Target, UPF0235 protein DRJ31_04150 from Candidatus Verstraetearchaeota archaeon: MGFVEDLGKAVRVKVCVKPQSGEDRFSLEGDELVYYTVEPLVKGRANASLVKALTKTLKVPREHVNIIYGVRDSVKVVEVRGVTVEEVKKRLLEALKKL
Starting binder, a minibinder: GQQEEEEEEEMERLPALGYNISERLHKLSREEIEALVKEHGVPTFDKEDADDEDEYYMQLRMYLIAHLAKEEYRAQ

In silico complex, binder last:
């Protein structure tokens, strides 16, 4: 799961956001994590959607989830604190198995 | 190719800089974050475009972190 890495005090999650879709959901496309959202990629709306989805999926407080790269771009890197890399991988896999 | 190698290096180094900056900034107040945003000329969005005030300031912090990381990366 190359889109998830341990940064020591936090876990790094790389994600490609696809805005203005028909639903909010994670998808595994090749080796990449993709997040579809109904929200546009402007005025922080897709960012808010992504952060809320990660907060819920990873079971961490909002303040533990920060976009540290790509705040204006579709390709983003998110820092997640308060959770292990193994927990992140497990919980993302659970979200990806959704029917 | 050479473009792929440059993108891989950016994807490796910029998030690491962002992570370090995030640690340095987590204790700053909303007022302090706003001051840095103005000082550095960080392009952001308007407060009324956010769902609420808390969300606006959390995103302002993220915008600042990403901007400072790019400044630091380019200075190296």
């Amino acid at each position: 799961m190359g889109f998830v890495e341990d940064l020591g005090k936090a876990v790094r999650v790389k994600v490609c956001v696809k805005p203005q879709s028909g639903e909010d959901r994670f998808s595994l496309e090749g080796d990449e994590l993709v997040y579809y959202t109904v929200e546009p990629l402007v005025k922080g709306r897709a960012n808010a959607s992504l952060v809320k989805a990660l907060t819920k999926t990873l079971k961490v407080p909002r303040e533990h989830v920060n976009i540290i790269y790509g705040v204006r771009d579709s390709v983003k890197v998110v820092e997640v604190r308060g959770v292990t890399v193994e927990e992140v991988k497990k919980r993302l896999l659970e979200a990806l198995k959704k029917l | 190719g050479q473009q792929e190698e440059e993108e891989e290096e950016e994807m490796e180094r910029l998030p690491a800089l962002g992570y370090n900056i995030s640690e340095r900034l987590h204790k700053l107040s909303r007022e302090e974050i706003e001051a840095l945003v103005k000082e550095h000329g960080v392009p952001t969005f308007d407060k009324e475009d956010a769902d609420d005030e808390d969300e606006y300031y959390m995103q302002l912090r993220m915008y600042l972190i990403a901007h400072l990381a790019k400044e630091e990366y380019r200075a190296q």

Every structure and every binding outcome described here is computed; none has been measured.

### Trial 1: M11→F, D49→E, Y63→L

The starting binder is the first working design. Its M11, in helix 1, lies against the target's K14 and Y69, and its backbone hydrogen-bonds to the target's R12. D49, in a loop, forms a salt bridge with the target's K43. Y63, in helix 3, rests on the target's V71 and R72. All three mutations are made together. Explain how they change binding to the target.

Result: They are predicted to erode it badly, so the working design stays as it is. F11 still touches K14 and Y69 but loses the backbone bond to R12. E49 keeps its salt bridge, while L63 keeps V71 and loses R72. The smaller, non-aromatic L63 probably covers less of the target, though the trial cannot separate the three mutations.

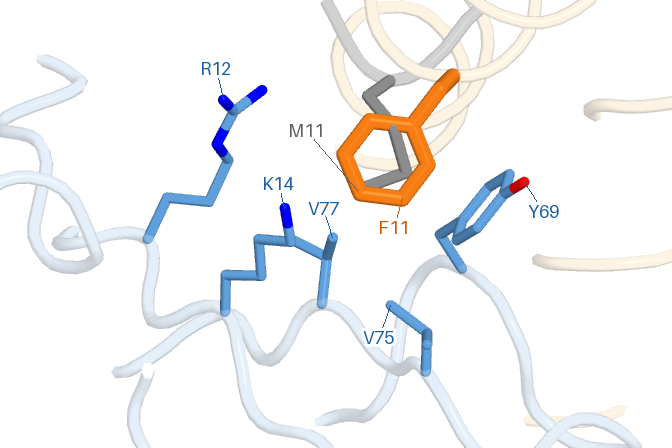
Close-up of M11→F beside target residues R12, K14, Y69, V75 and V77, with the old side chain gray, the new one orange and the target's residues blue. Each close-up shows one of several predicted models, with close polar atoms joined by dashes; the text follows the consensus of the predictions, so the two can differ.

### Trial 2: E12→F

E12, in helix 1 of the binder, makes only a glancing contact with the target's R12. The mutation swaps its negative charge for an aromatic ring. Can you tell me whether this improves or worsens binding to the target?

Result: It worsens it, according to the prediction, and E12 is retained. F12 grazes R12 much as before. The likely loss is electrostatic: a negative side chain suits a positive neighbor, and phenylalanine has no charge to offer.

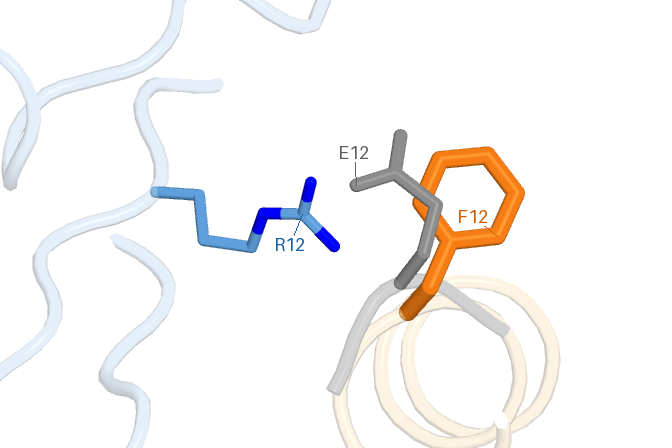
Close-up of E12→F beside target residue R12.

### Trial 3: Y19→H, D49→I, E55→K

Y19, in helix 1 of the binder, packs against the target's L7, A10 and E79. D49 holds its salt bridge with the target's K43, and E55, in helix 3, sits against the target's A48. Is the effect of changing all three on affinity positive, negative, or null?

Result: Negative, and strongly so, in the prediction; the working design is unchanged. The modelled complex is too uncertain for any new contacts to be read. Losing the negative charge of D49 near K43 may contribute, but the three mutations share the blame.

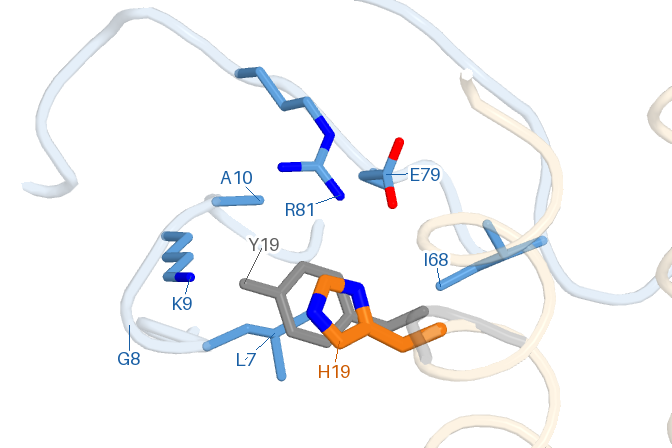
Close-up of Y19→H, laid onto the earlier design's pose, beside target residues L7, G8, K9, A10, I68, E79 and R81.

### Trial 4: Y19→I, S22→Y, F45→D

Y19 again starts out against the target's L7, A10 and E79. S22, also in helix 1, hydrogen-bonds to the target's E79, and F45, in a loop, lies over the target's K43 and G44. Explain how the three mutations together change binding to the target.

Result: Binding is predicted to suffer heavily, and none of the mutations is kept. Once more the model gives no dependable placement, so the new contacts are unknown. Tyrosine is far bulkier than serine and may crowd the site at 22, but nothing here isolates that from the other two changes.

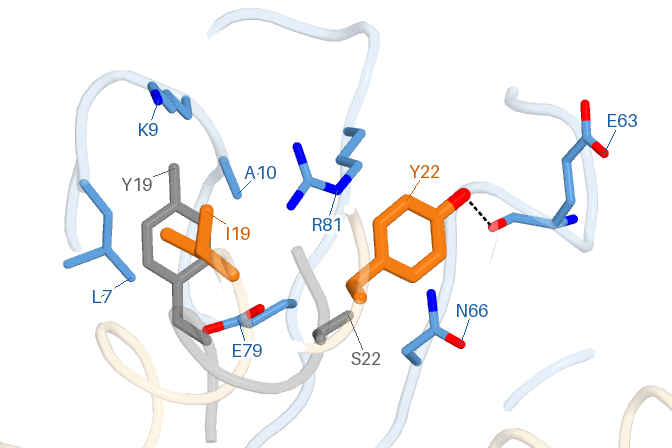
Close-up of Y19→I and S22→Y beside target residues L7, K9, A10, E63, N66, E79 and R81.

### Trial 5: Y19→F

Now Y19 changes alone. It touches the target's L7, A10 and E79, and the mutation removes only its hydroxyl group. Can you tell me whether this improves or worsens binding to the target?

Result: It improves it, by prediction, and F19 joins the working design. The ring stays against L7 and A10, while the contact with E79 goes. A plausible reason is that a purely nonpolar ring suits L7 and A10 better than one carrying a polar group.

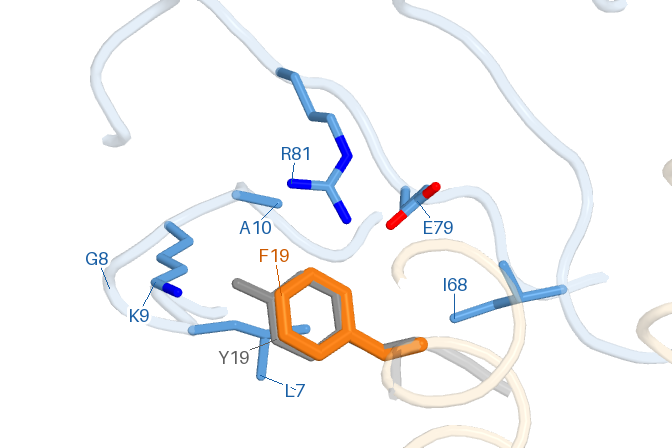
Close-up of Y19→F beside target residues L7, G8, K9, A10, I68, E79 and R81.

### Trial 6: S22→L

S22, in helix 1 of the binder, hydrogen-bonds to the target's E79. Leucine is larger and nonpolar. Is the effect of the mutation on affinity positive, negative, or null?

Result: Negative, the model predicts, so S22 remains. L22 leans on the target's N66 instead, and F19 picks up E79, but the binder's I65 loses its contact with the target's I68. Leucine cannot replace the hydrogen bond to E79, which probably accounts for at least part of the loss.

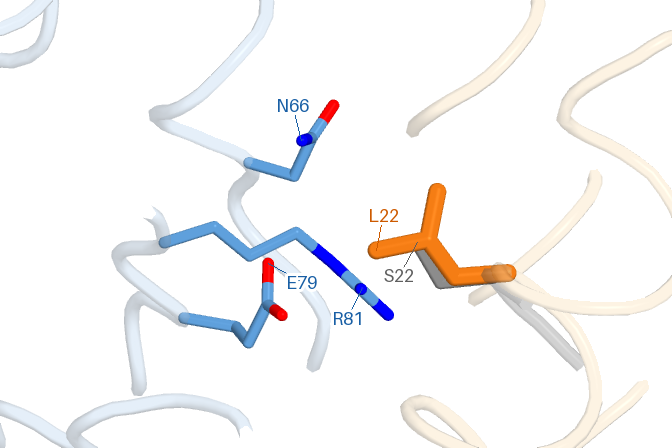
Close-up of S22→L beside target residues N66, E79 and R81.

### Trial 7: L14→A

L14, in helix 1 of the binder, packs on the target's Y69. Alanine keeps the nonpolar character but cuts away most of the side chain. Explain how this changes binding to the target.

Result: It is expected to weaken binding, and L14 stays. A14 still reaches Y69, and the binder's E10 now hydrogen-bonds to Y69 as well, yet the backbone bond from the binder's P43 to the target's R72 disappears. The smaller side chain most likely buries less of Y69.

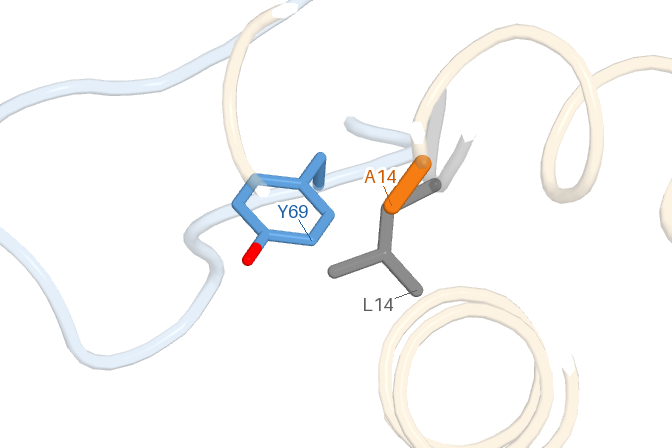
Close-up of L14→A beside target residue Y69.

### Trial 8: M58→H

M58, in helix 3 of the binder, rests on the target's R62 and E63. Histidine brings a polar ring in place of a flexible nonpolar chain. Can you tell me whether this improves or worsens binding to the target?

Result: An improvement is predicted, and H58 enters the working design. Its side chain hydrogen-bonds to the target's backbone at R62 and V65 and to N66, while packing on V51 and R62. This stretch of the target offers polar partners that methionine is poorly equipped to use, which likely explains the gain.

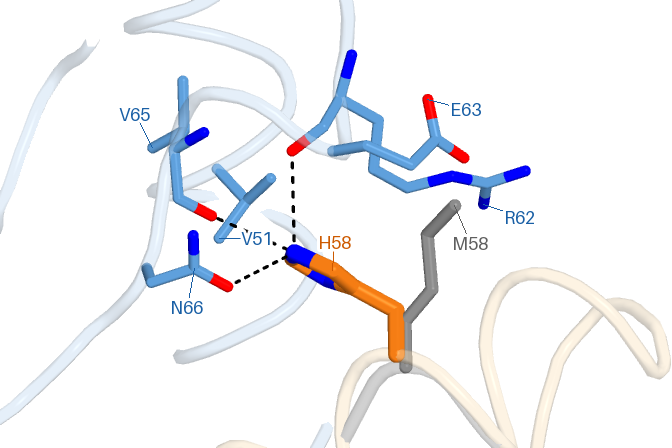
Close-up of M58→H beside target residues V51, R62, E63, V65 and N66.

### Trial 9: E55→K

E55, in helix 3 of the binder, sits against the target's A48. The mutation reverses its charge. Is the effect on affinity positive, negative, or null?

Result: Negative, as computed, and E55 is kept. K55 moves onto the target's R62, and the binder's D52 loses its salt bridge with that same residue. Placing one positive charge beside another is the probable problem, even though D49 regains its salt bridge with K43.

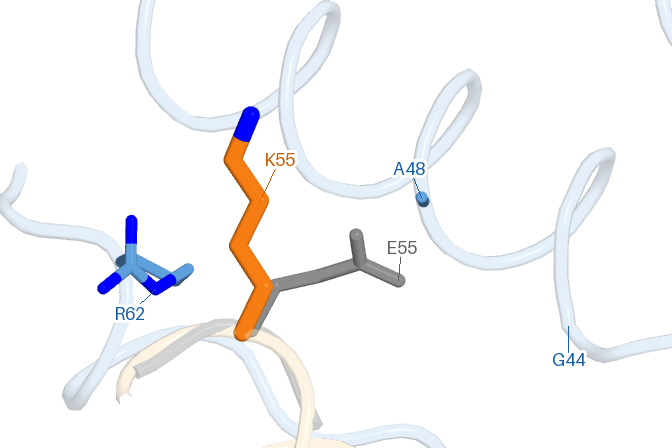
Close-up of E55→K beside target residues G44, A48 and R62.

### Trial 10: E10→V

E10, in helix 1 of the binder, has no steady contact with the target. Valine would put a nonpolar side chain there. Explain how this changes binding to the target.

Result: The prediction is weaker binding, and E10 stays. This happens even though V10 packs on the target's Y69 and the binder's R61 gains a hydrogen bond to the target's N66. The contacts do not explain the loss.

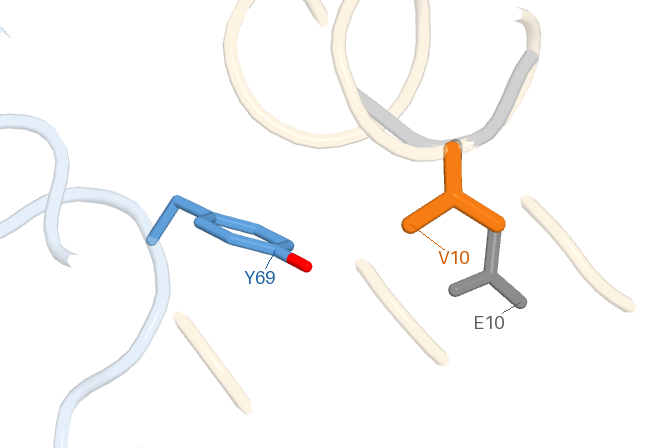
Close-up of E10→V beside target residue Y69.

### Trial 11: P15→V, F19→I, M62→S

P15, in helix 1 of the binder, packs on the target's Y69 and V77. F19 touches L7, A10 and E79, and M62, in helix 3, touches V51, N66 and I67. Can you tell me whether changing all three improves or worsens binding to the target?

Result: Together they are predicted to improve it, and all three are carried forward. V15 now reaches R12, I68, Y69 and V77; I19 packs on L7, I68 and E79; the side chain of S62 hydrogen-bonds to the backbone of I67. Branched nonpolar side chains plausibly suit the surface around I68, but the gain cannot be assigned to any one mutation.

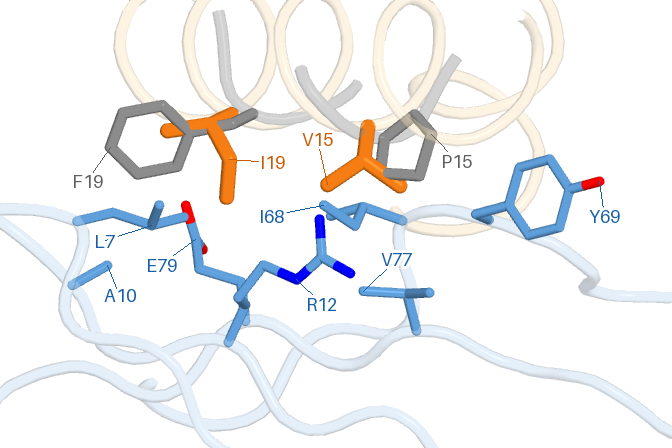
Close-up of F19→I and P15→V beside target residues L7, A10, R12, I68, Y69, V77 and E79.

### Trial 12: A66→E

A66, in helix 3 of the binder, packs on the target's V71. Glutamate adds length and a negative charge. Is the effect on affinity positive, negative, or null?

Result: Null, as far as the prediction can tell, and A66 stays. E66 gains a salt bridge with the target's R72 and hydrogen bonds to the backbone of G70 and V71. Meanwhile V15 loses I68 and I19 loses E79, which may offset those gains.

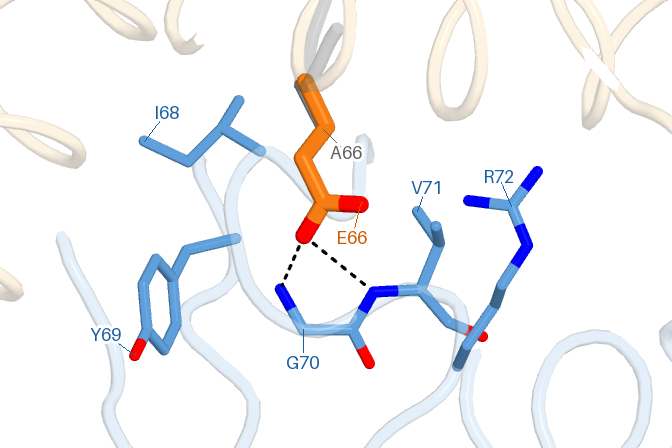
Close-up of A66→E beside target residues I68, Y69, G70, V71 and R72.

### Trial 13: V15→A

V15 packs on the target's R12, I68, Y69 and V77. Alanine trims it back. Explain how this changes binding to the target.

Result: It is predicted to leave binding about as it was, and V15 is retained. A15 touches only V77, but M11 also reaches V77 and the binder's E8 forms a salt bridge with the target's K14. These new contacts may make up for the smaller side chain.

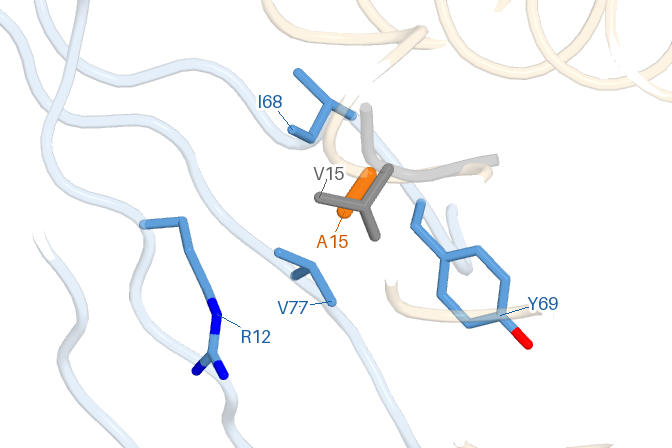
Close-up of V15→A beside target residues R12, I68, Y69 and V77.

### Trial 14: H26→N

H26, in helix 1 of the binder, has no steady contact with the target. Can you tell me whether asparagine there improves or worsens binding to the target?

Result: Neither; the predicted effect is neutral, and H26 stays. N26 only brushes the target's R81. A position this lightly engaged probably has little influence.

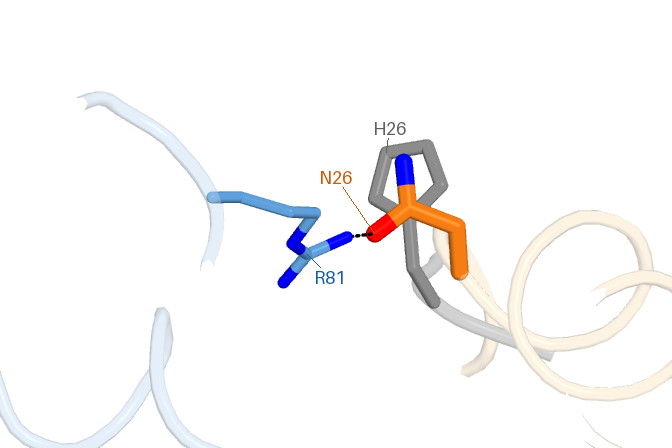
Close-up of H26→N beside target residue R81.

### Trial 15: D51→Y

D51, in a loop of the binder, forms a salt bridge with the target's K52. Tyrosine gives up that charge for a large aromatic ring. Is the effect on affinity positive, negative, or null?

Result: Null, by prediction, and D51 remains. Y51 hydrogen-bonds to the target's E39 and packs on R45 and A48. The new contacts plausibly compensate for the lost salt bridge.

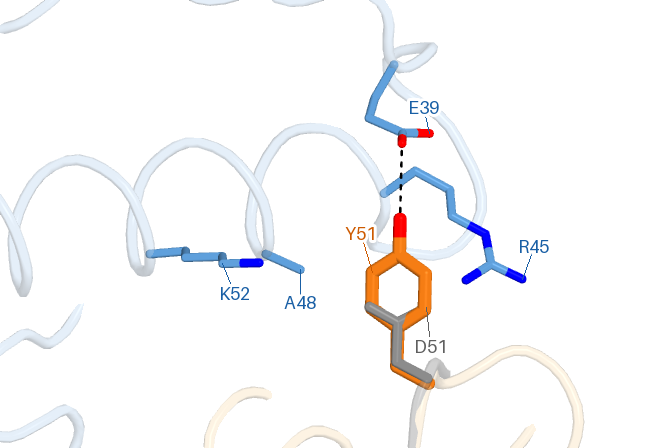
Close-up of D51→Y beside target residues E39, R45, A48 and K52.

### Trial 16: P43→K

P43, in a loop of the binder, hydrogen-bonds through its backbone to the target's R72. Explain how lysine changes binding to the target.

Result: Binding is predicted to stay about the same, and P43 is kept. K43 makes the same backbone bond, which does not depend on the side chain, a likely reason for so little change.

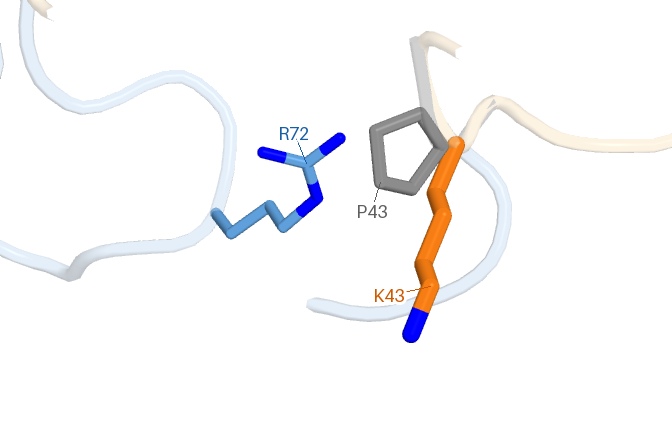
Close-up of P43→K beside target residue R72.

### The final design

The overall best is the working design from trial 11. It differs from the start by P15→V, Y19→I, M58→H and M62→S, and is predicted to bind far better.

Final binder: GQQEEEEEEEMERLVALGINISERLHKLSREEIEALVKEHGVPTFDKEDADDEDEYYHQLRSYLIAHLAKEEYRAQ

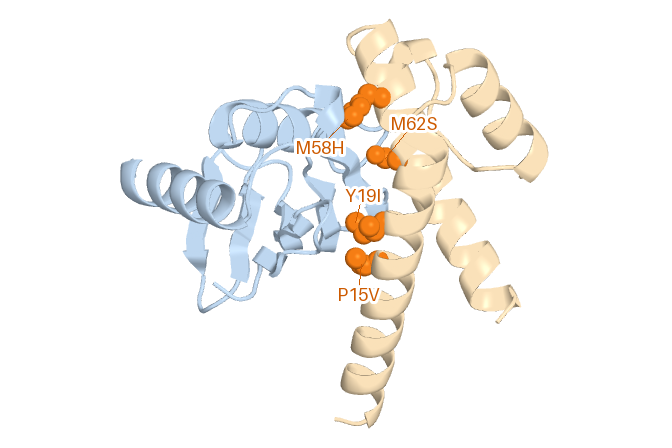
The whole final complex, with the target pale blue, the binder pale orange and the side chains that differ from the start shown as orange spheres.

### What this target wants from a binder

The predictions favor a nonpolar face on helix 1, where M11, L14, V15 and I19 meet the target's L7, I68, Y69 and V77. Position 14 needs more bulk than alanine. Position 15 tolerates alanine, and at 19 phenylalanine beats tyrosine; isoleucine appears there in both a losing and a winning combination, so its own value is unsettled.

Around this face, polar and charged residues matter. Small, polar S22 suits the target's E79 better than leucine does. Negative charge is favored at 10 and 12, at least over the nonpolar replacements tried, and at 55 over lysine.

On helix 3, H58 is the clearest single gain, pairing with the polar groups around R62, V65 and N66. S62 may help in a similar way at I67, but it was only tested in company. In the loops, P43 and D51 can change at little predicted cost, while F45 and D49 were altered only within losing groups, so keeping them is the cautious choice.

What to avoid, on these predictions, is a positive charge near the target's R62, a bulky nonpolar side chain at 22, and the assumption that added contacts mean stronger binding: E66 gains several without any predicted benefit.